Student: What is the target, and where is its binding site?

Tutor: It is a tetratricopeptide repeat protein from Staphylococcus aureus, possibly just one domain of it. The site spans several helices and mixes hydrophobic side chains with charged ones.

Student: The target sequence is: NIYNKLIRDDMTSGNYDNAQNIVKQTINKNYADDQTYYLSGMIMATINSKSEGMTEWERGLRMFPKSGLLNFELAIANRSLNDDEKALKYVRKALNTDPKNTDYINLEKELTKSNESKNK

The starting design, a 91-residue minibinder, is: SRKEEKERLLDLFLAMLFFVLKVYLDLDDEETKKILEEVKKRVKKDGKDIEDVKEFWNEMIKIAIEVTKEFSGDFSDDDESIIKLVLKRGL

A model of the two together, with the target as the first chain:
């Protein structure tokens, strides 16, 4: 997707305002895919807040509910907030789409060990 | 050229590293920038002879973990795992 490449180019140059403008254009023209929402959420998390980034990734999941990319990122985000129960929910959704993905498998294993020590 | 491709990959890697350090490790801008500068320095030295893109990317992850561990006083196994998970996904 050429729009995603332009968004990445702006992000690597620190031009986050222009990157957000390209995100808006991509969505308005109906060219957005799950990677578009992934990049948009990353921008929002970086310049605004983790919570705003997570809201954007959730918006992307409403459009692309089977996205391993978005589910995996939300799993990591919830892990960073110490919400292992939500993190497990998201990584298991990613595994439903791509059950042999070693990154998803490894994250689920790490979260299961942590959840066992909490006994809840 | 391969050199230009590696420079673009490094710039993109540093943008992703900035994200993970600031957003997931909650480092402030000053500490994050110091880590990025040192990672960039070490990648240009230790990665200059790596031609394979996947090997180059993995070397950058290794360097990022080493530098972050050196600069962060309470670097945990969870921090290392989060860095690996986000950055190994690639682009």
């Amino acid at each position: 997707n050429i729009y995603n490449k332009l968004i990445r180019d702006d992000m690597t140059s620190g031009n986050y305002d222009n990157a957000q403008n390209i995100v808006k254009q991509t969505i308005n023209k109906n060219y957005a895919d799950d990677q578009t929402y992934y990049l948009s959420g990353m921008i929002m998390a970086t310049i605004n807040s983790k919570s705003e980034g997570m809201t954007e990734w959730e918006r992307g999941l409403r459009m692309f509910p089977k996205s391993g990319l978005l589910n995996f990122e939300l799993a990591i985000a919830n892990r960073s907030l110490n919400d292992d129960e939500k993190a497990l929910k998201y990584v298991r959704k990613a595994l439903n789409t791509d059950p042999k993905n070693t990154d998803y498998i490894n994250l689920e294993k790490e979260l299961t060990k942590s959840n066992e020590s909490k006994n809840k | 050229s391969r050199k230009e491709e590696k420079e673009r990959l490094l710039d993109l890697f540093l943008a992703m590293l900035f994200f993970v350090l600031k957003v997931y490790l909650d480092l402030d801008d000053e500490e994050t920038k110091k880590i990025l500068e040192e990672v960039k320095k070490r990648v240009k030295k230790d990665g200059k002879d790596i031609e394979d893109v996947k090997e180059f990317w993995n070397e950058m992850i290794k360097i990022a973990i080493e530098v972050t561990k050196e600069f962060s006083g309470d670097f945990s196994d969870d921090d290392e795992s989060i860095i690996k998970l986000v950055l190994k996904r690639g682009l």

How does it sit on the target?

Tutor: Mainly through its first and fourth helices. All structures and binding outcomes here are computed predictions, and none has been measured. Each candidate is compared with the parent sequence, the best binder design so far.

Student: What does p.Leu85Met do?

Tutor: Predicted binding is essentially unchanged. Leu85, in the binder's fourth helix, packs against target Phe72. Methionine keeps that contact and reaches target Leu107, but without evident benefit, so leucine stays.

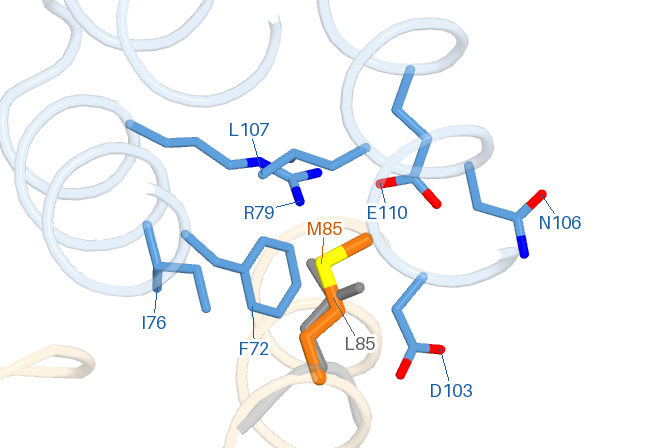
The p.Leu85Met mutation near target Phe72 and Leu107, with the old side chain gray, the new one orange and target residues blue. These views use one predicted model apiece and draw its polar contacts as dashes; the text goes by what most predictions agree on, which may be fewer bonds.

Student: How about p.Val23Arg with p.Asp78Glu?

Tutor: That candidate is a far poorer predicted binder and is dropped. Val23, in the binder's first helix, rests against target Ala45 and Lys50. Arginine hydrogen-bonds to the backbone of target Ala45 and Thr46 but loses the packing on Lys50, and binder Phe19 leaves target Trp57. In the fourth helix, Glu78 fails to keep the aspartate's salt bridge to target Arg79. Either mutation could be responsible.

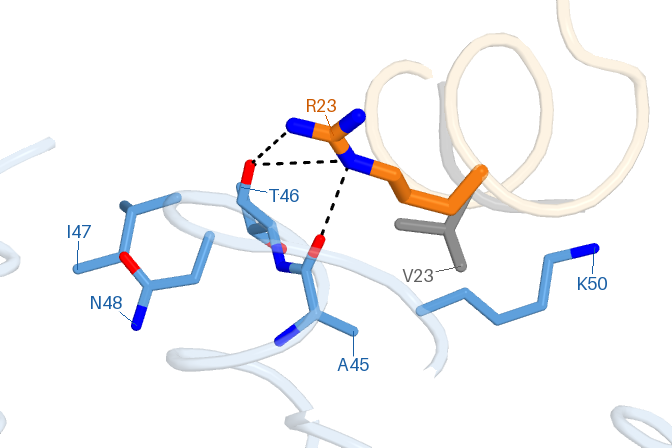
The p.Val23Arg mutation beside target Ala45, Thr46 and Lys50.

Student: And p.Leu12Tyr?

Tutor: It makes little difference to predicted binding. This first-helix position trades packing on target Thr12 for packing on target Arg8, while binder Arg89 loses its hydrogen bond to target Tyr38. The parent sequence stands.

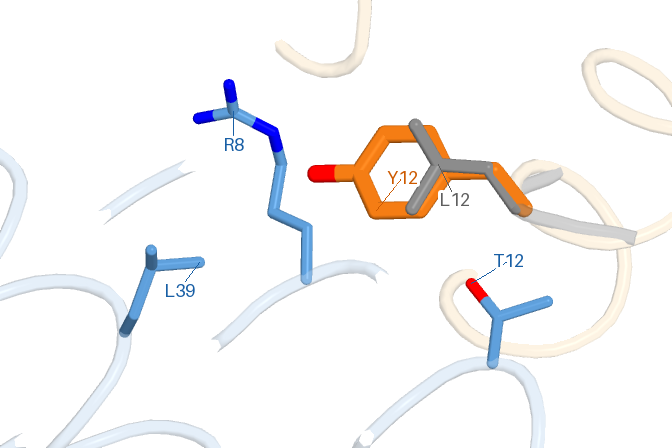
The p.Leu12Tyr mutation near target Arg8 and Thr12.

Student: What if p.Val23Trp is combined with p.Leu85Met?

Tutor: The pair is predicted to weaken binding greatly and is discarded. Tryptophan reaches further than valine, adding target Met54, Trp57 and Ala77, while methionine shifts from target Phe72 to Ile76 and Leu107. However, binder Tyr24 loses its packing on target Glu73, and binder Arg89 comes away from target Tyr38. Since p.Leu85Met alone is neutral, the likely cause is the bulky tryptophan unsettling the fit.

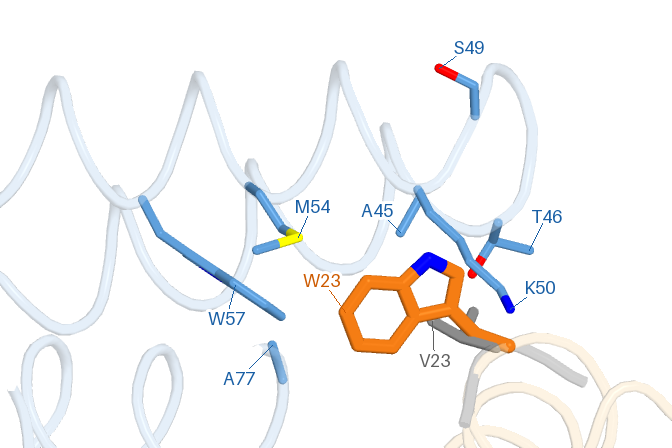
The p.Val23Trp mutation among target Ala45, Lys50, Met54, Trp57 and Ala77.

Student: How does p.Asp78Glu fare with p.Ser81Trp?

Tutor: Predicted binding stays about level, so neither is kept. Here Glu78 preserves the salt bridge to target Arg79. Binder Ser81, in the fourth helix, hydrogen-bonds to target Arg79 and Glu110; tryptophan replaces those bonds with packing on target Leu107 and Glu110, perhaps an even trade. Glutamate being tolerated here also points to Arg23 as the earlier problem.

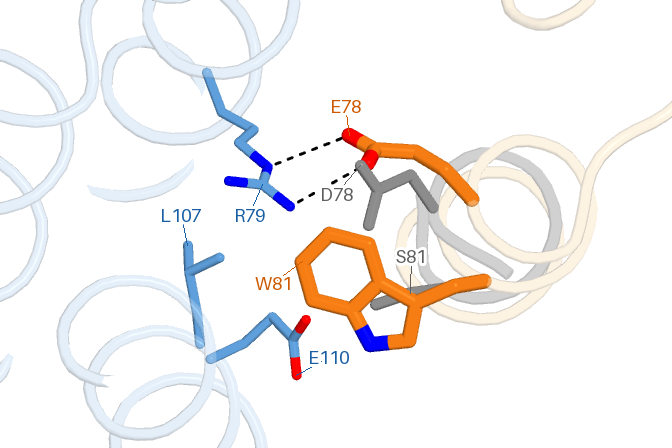
The p.Asp78Glu and p.Ser81Trp mutations beside target Arg79, Leu107 and Glu110.

Student: What about p.Ala15Ile with p.Val23Leu?

Tutor: Together they give a much poorer predicted binder, and the parent sequence remains. In the first helix, Ile15 touches target Thr12 as alanine does. Leu23 keeps target Ala45 but loses the packing on Lys50, and binder Tyr24 stops packing on target Glu73. No mutation at 23 is tested alone, but these results suggest the spot suits a compact side chain like valine.

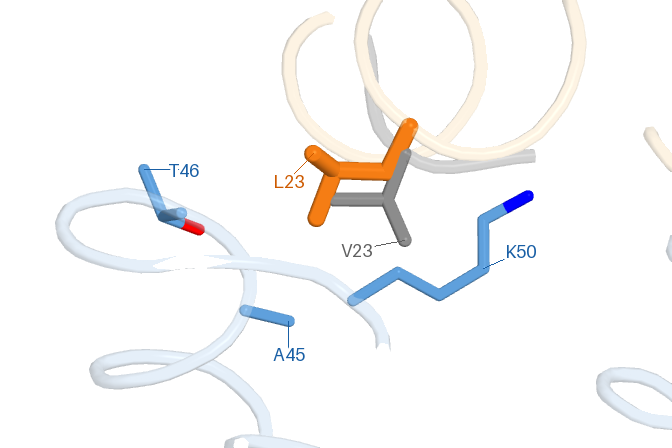
The p.Val23Leu mutation next to target Ala45, Thr46 and Lys50.

Student: What happens with p.Leu85Tyr?

Tutor: It is predicted to strengthen binding and becomes the parent sequence. Tyrosine keeps leucine's contact with target Phe72, extends to Asp103, Leu107 and Glu110, and hydrogen-bonds to Glu110 and the Leu107 backbone. Binder Ile82 also settles against target Ile76. Methionine reaches Leu107 too, without a gain, so the advantage probably comes from a rigid ring with a polar tip on this partly hydrophobic, partly acidic patch.

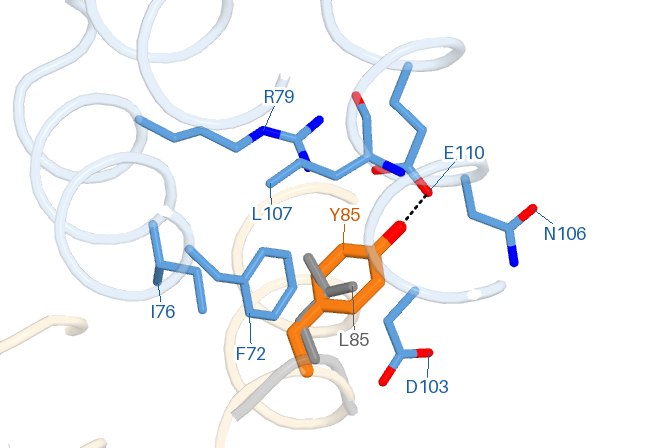
The p.Leu85Tyr mutation among target Phe72, Asp103, Leu107 and Glu110.

Student: And p.Leu12Glu together with p.Lys84Glu?

Tutor: This candidate is a better predicted binder, and both mutations join Tyr85 in the parent sequence. The contacts do not explain why. Binder position 12 now only grazes target Thr12, whether leucine or glutamate, and position 84, in the fourth helix, has no lasting target contact either way. The more negative surface might help, but neither mutation can be credited individually.

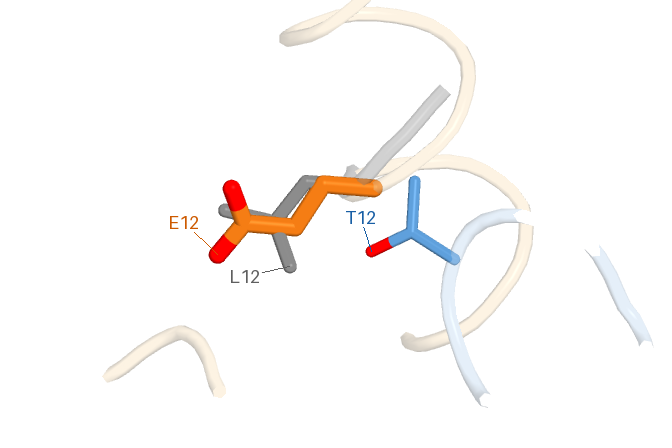
The p.Leu12Glu mutation near target Thr12.

Student: What is the effect of p.Met16Phe?

Tutor: It is predicted to weaken binding, so methionine stays. Both side chains pack on target Met42 from the first helix. With phenylalanine, binder Tyr85 gains target Ile76, but binder Val86 loses it. The binder also loses Tyr24's packing on target Glu73 and Asp26's salt bridge to target Lys50. The stiff ring may shift the binder where flexible methionine adapts.

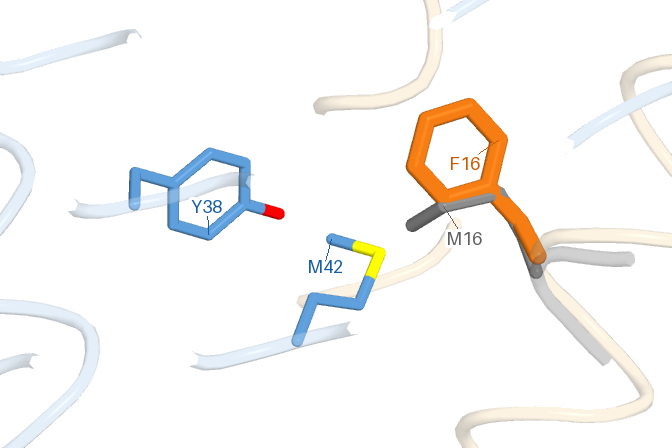
The p.Met16Phe mutation beside target Tyr38 and Met42.

Student: How about p.Lys88Arg?

Tutor: The prediction hardly moves, and lysine is retained. Either residue forms a salt bridge from the fourth helix to target Asp103, so the two positive side chains seem interchangeable.

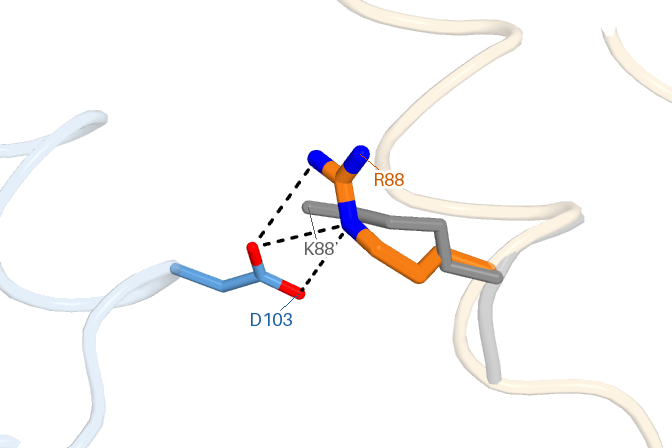
The p.Lys88Arg mutation facing target Asp103.

Student: What do p.Tyr24Ala and p.Tyr85Val do together?

Tutor: They are predicted to weaken binding severely, and both tyrosines stay. No reliable bound arrangement emerges, so the new contacts are unknown. In the parent sequence, first-helix Tyr24 hydrogen-bonds to target Glu73 and packs on Glu73, Ile76, Ala77 and Ser80, while Tyr85 spans target Phe72 to Glu110. Small nonpolar side chains presumably cannot do these jobs, though the two losses cannot be separated.

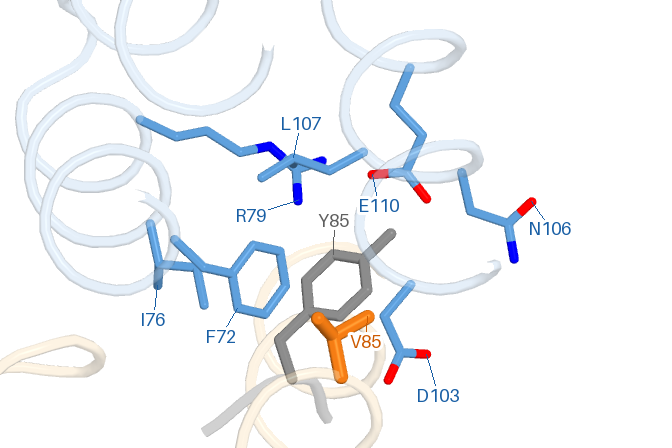
The p.Tyr85Val mutation with target Phe72, Asp103, Leu107 and Glu110.

Student: And p.Ala15Met with p.Asp78Thr?

Tutor: This is an equally good predicted binder, or nearly so, and is not adopted. Where alanine only skims the target, methionine packs on its Met11, Thr12 and Met42, and binder Leu91 gains target Leu39. Threonine touches target Arg79 but cannot form aspartate's salt bridge. Gain and loss may cancel, or both may be minor.

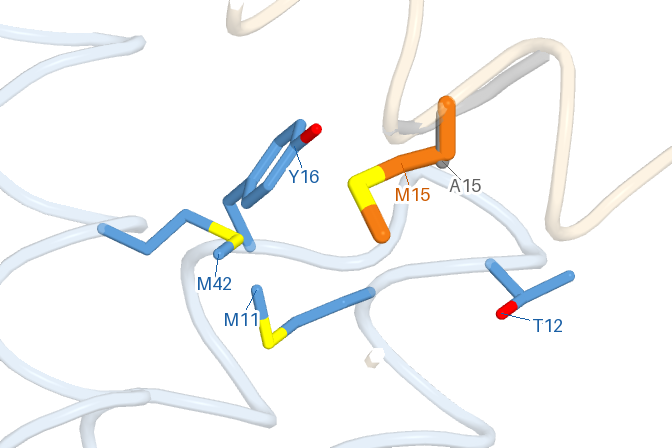
The p.Ala15Met mutation near target Met11, Thr12, Tyr16 and Met42.

Student: What about p.Phe71Ile?

Tutor: It leaves predicted binding much the same. This position lies in the binder's third helix, where neither side chain makes steady contact with the target. Phenylalanine remains.

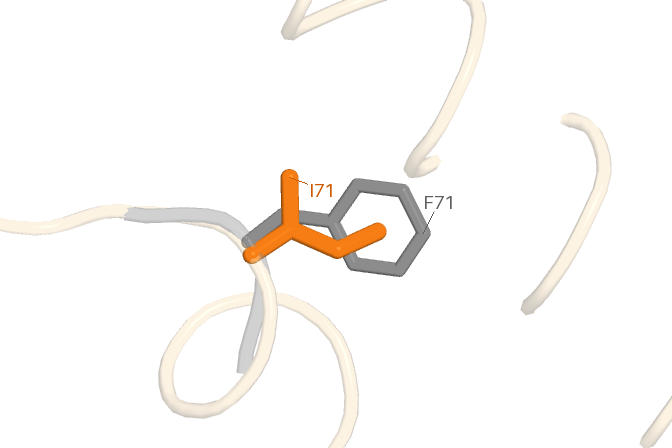
The p.Phe71Ile mutation, with no target residue close enough to draw.

Student: How does p.Val86Phe fare with p.Arg89Met?

Tutor: The result is a far poorer predicted binder, with no trustworthy placement on the target, and it is set aside. In the parent's fourth helix, Val86 packs on target Ile76, while Arg89 hydrogen-bonds to target Tyr38, packs on Tyr38 and Leu69, and forms a salt bridge with Glu73. Methionine lacks the charge and hydrogen-bond donors, and phenylalanine may crowd valine's spot. Either could account for the decline.

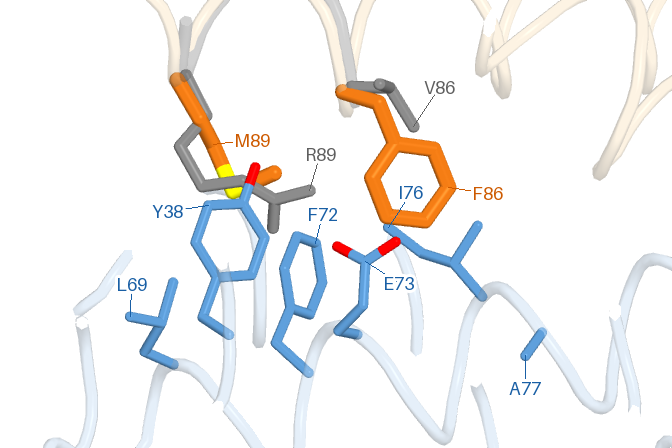
The p.Val86Phe and p.Arg89Met mutations, overlaid on the parent's pose, near target Tyr38, Leu69, Glu73 and Ile76.

Student: What comes of p.Ile82Thr with p.Leu91Asn?

Tutor: Predicted binding holds roughly steady, and the parent sequence is unchanged. In the fourth helix, threonine exchanges isoleucine's packing on target Ile76, Arg79 and Ser80 for a hydrogen bond to Arg79. At the binder's tail, asparagine gives up leucine's contacts with target Arg8, Met11 and Met42. Binder Asp78 gains a backbone hydrogen bond with target Arg79, which may compensate somewhat, but the contacts do not fully explain this tolerance.

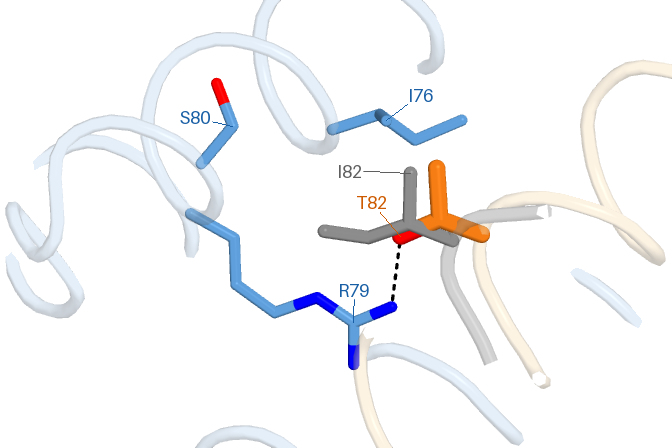
The p.Ile82Thr mutation beside target Ile76, Arg79 and Ser80.

Student: And p.Asp26Asn?

Tutor: No real change in binding is predicted, so aspartate stays. From a binder loop it forms a salt bridge with target Lys50, which neutral asparagine only brushes. That charge pair apparently contributes little.

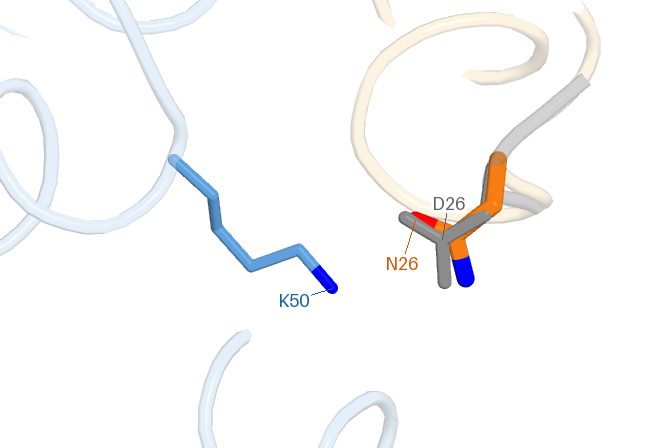
The p.Asp26Asn mutation near target Lys50.

Student: Which design comes out best overall?

Tutor: The one carrying p.Leu12Glu, p.Lys84Glu and p.Leu85Tyr. It is a better predicted binder than the starting design, with a confidently modelled interface.

Its sequence is: SRKEEKERLLDEFLAMLFFVLKVYLDLDDEETKKILEEVKKRVKKDGKDIEDVKEFWNEMIKIAIEVTKEFSGDFSDDDESIIEYVLKRGL

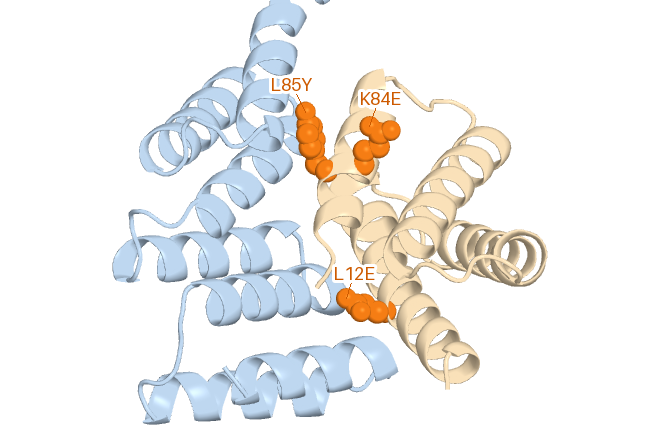
The whole final complex, with the target pale blue, the binder pale orange and side chains that differ from the start as orange spheres.

Student: So what does this target want from a binder?

Tutor: The predictions favor side chains that both pack and make polar bonds: binder Tyr85 between target Phe72 and Glu110, Tyr24 against target Glu73 and Ile76, and Arg89 at target Tyr38 and Glu73. Tyr85 has the most direct support, since the other two are only changed in pairs.

Around them, the predictions favor well-fitted hydrophobic residues: compact valines at binder positions 23 and 86, and flexible methionine at 16. Binder Phe18 and Phe19 also cover target Thr46, Met42 and Trp57, though neither is varied. Glutamates at binder positions 12 and 84 are favored as a pair, for unclear reasons, while 15, 26, 71, 78, 81, 82, 88 and 91 each tolerate a substitution.

The predictions argue against larger side chains at 23, phenylalanine at 16, shrinking both tyrosines, or enlarging Val86 while removing Arg89's charge. Extra contacts seem to help only when the rest of the interface stays seated.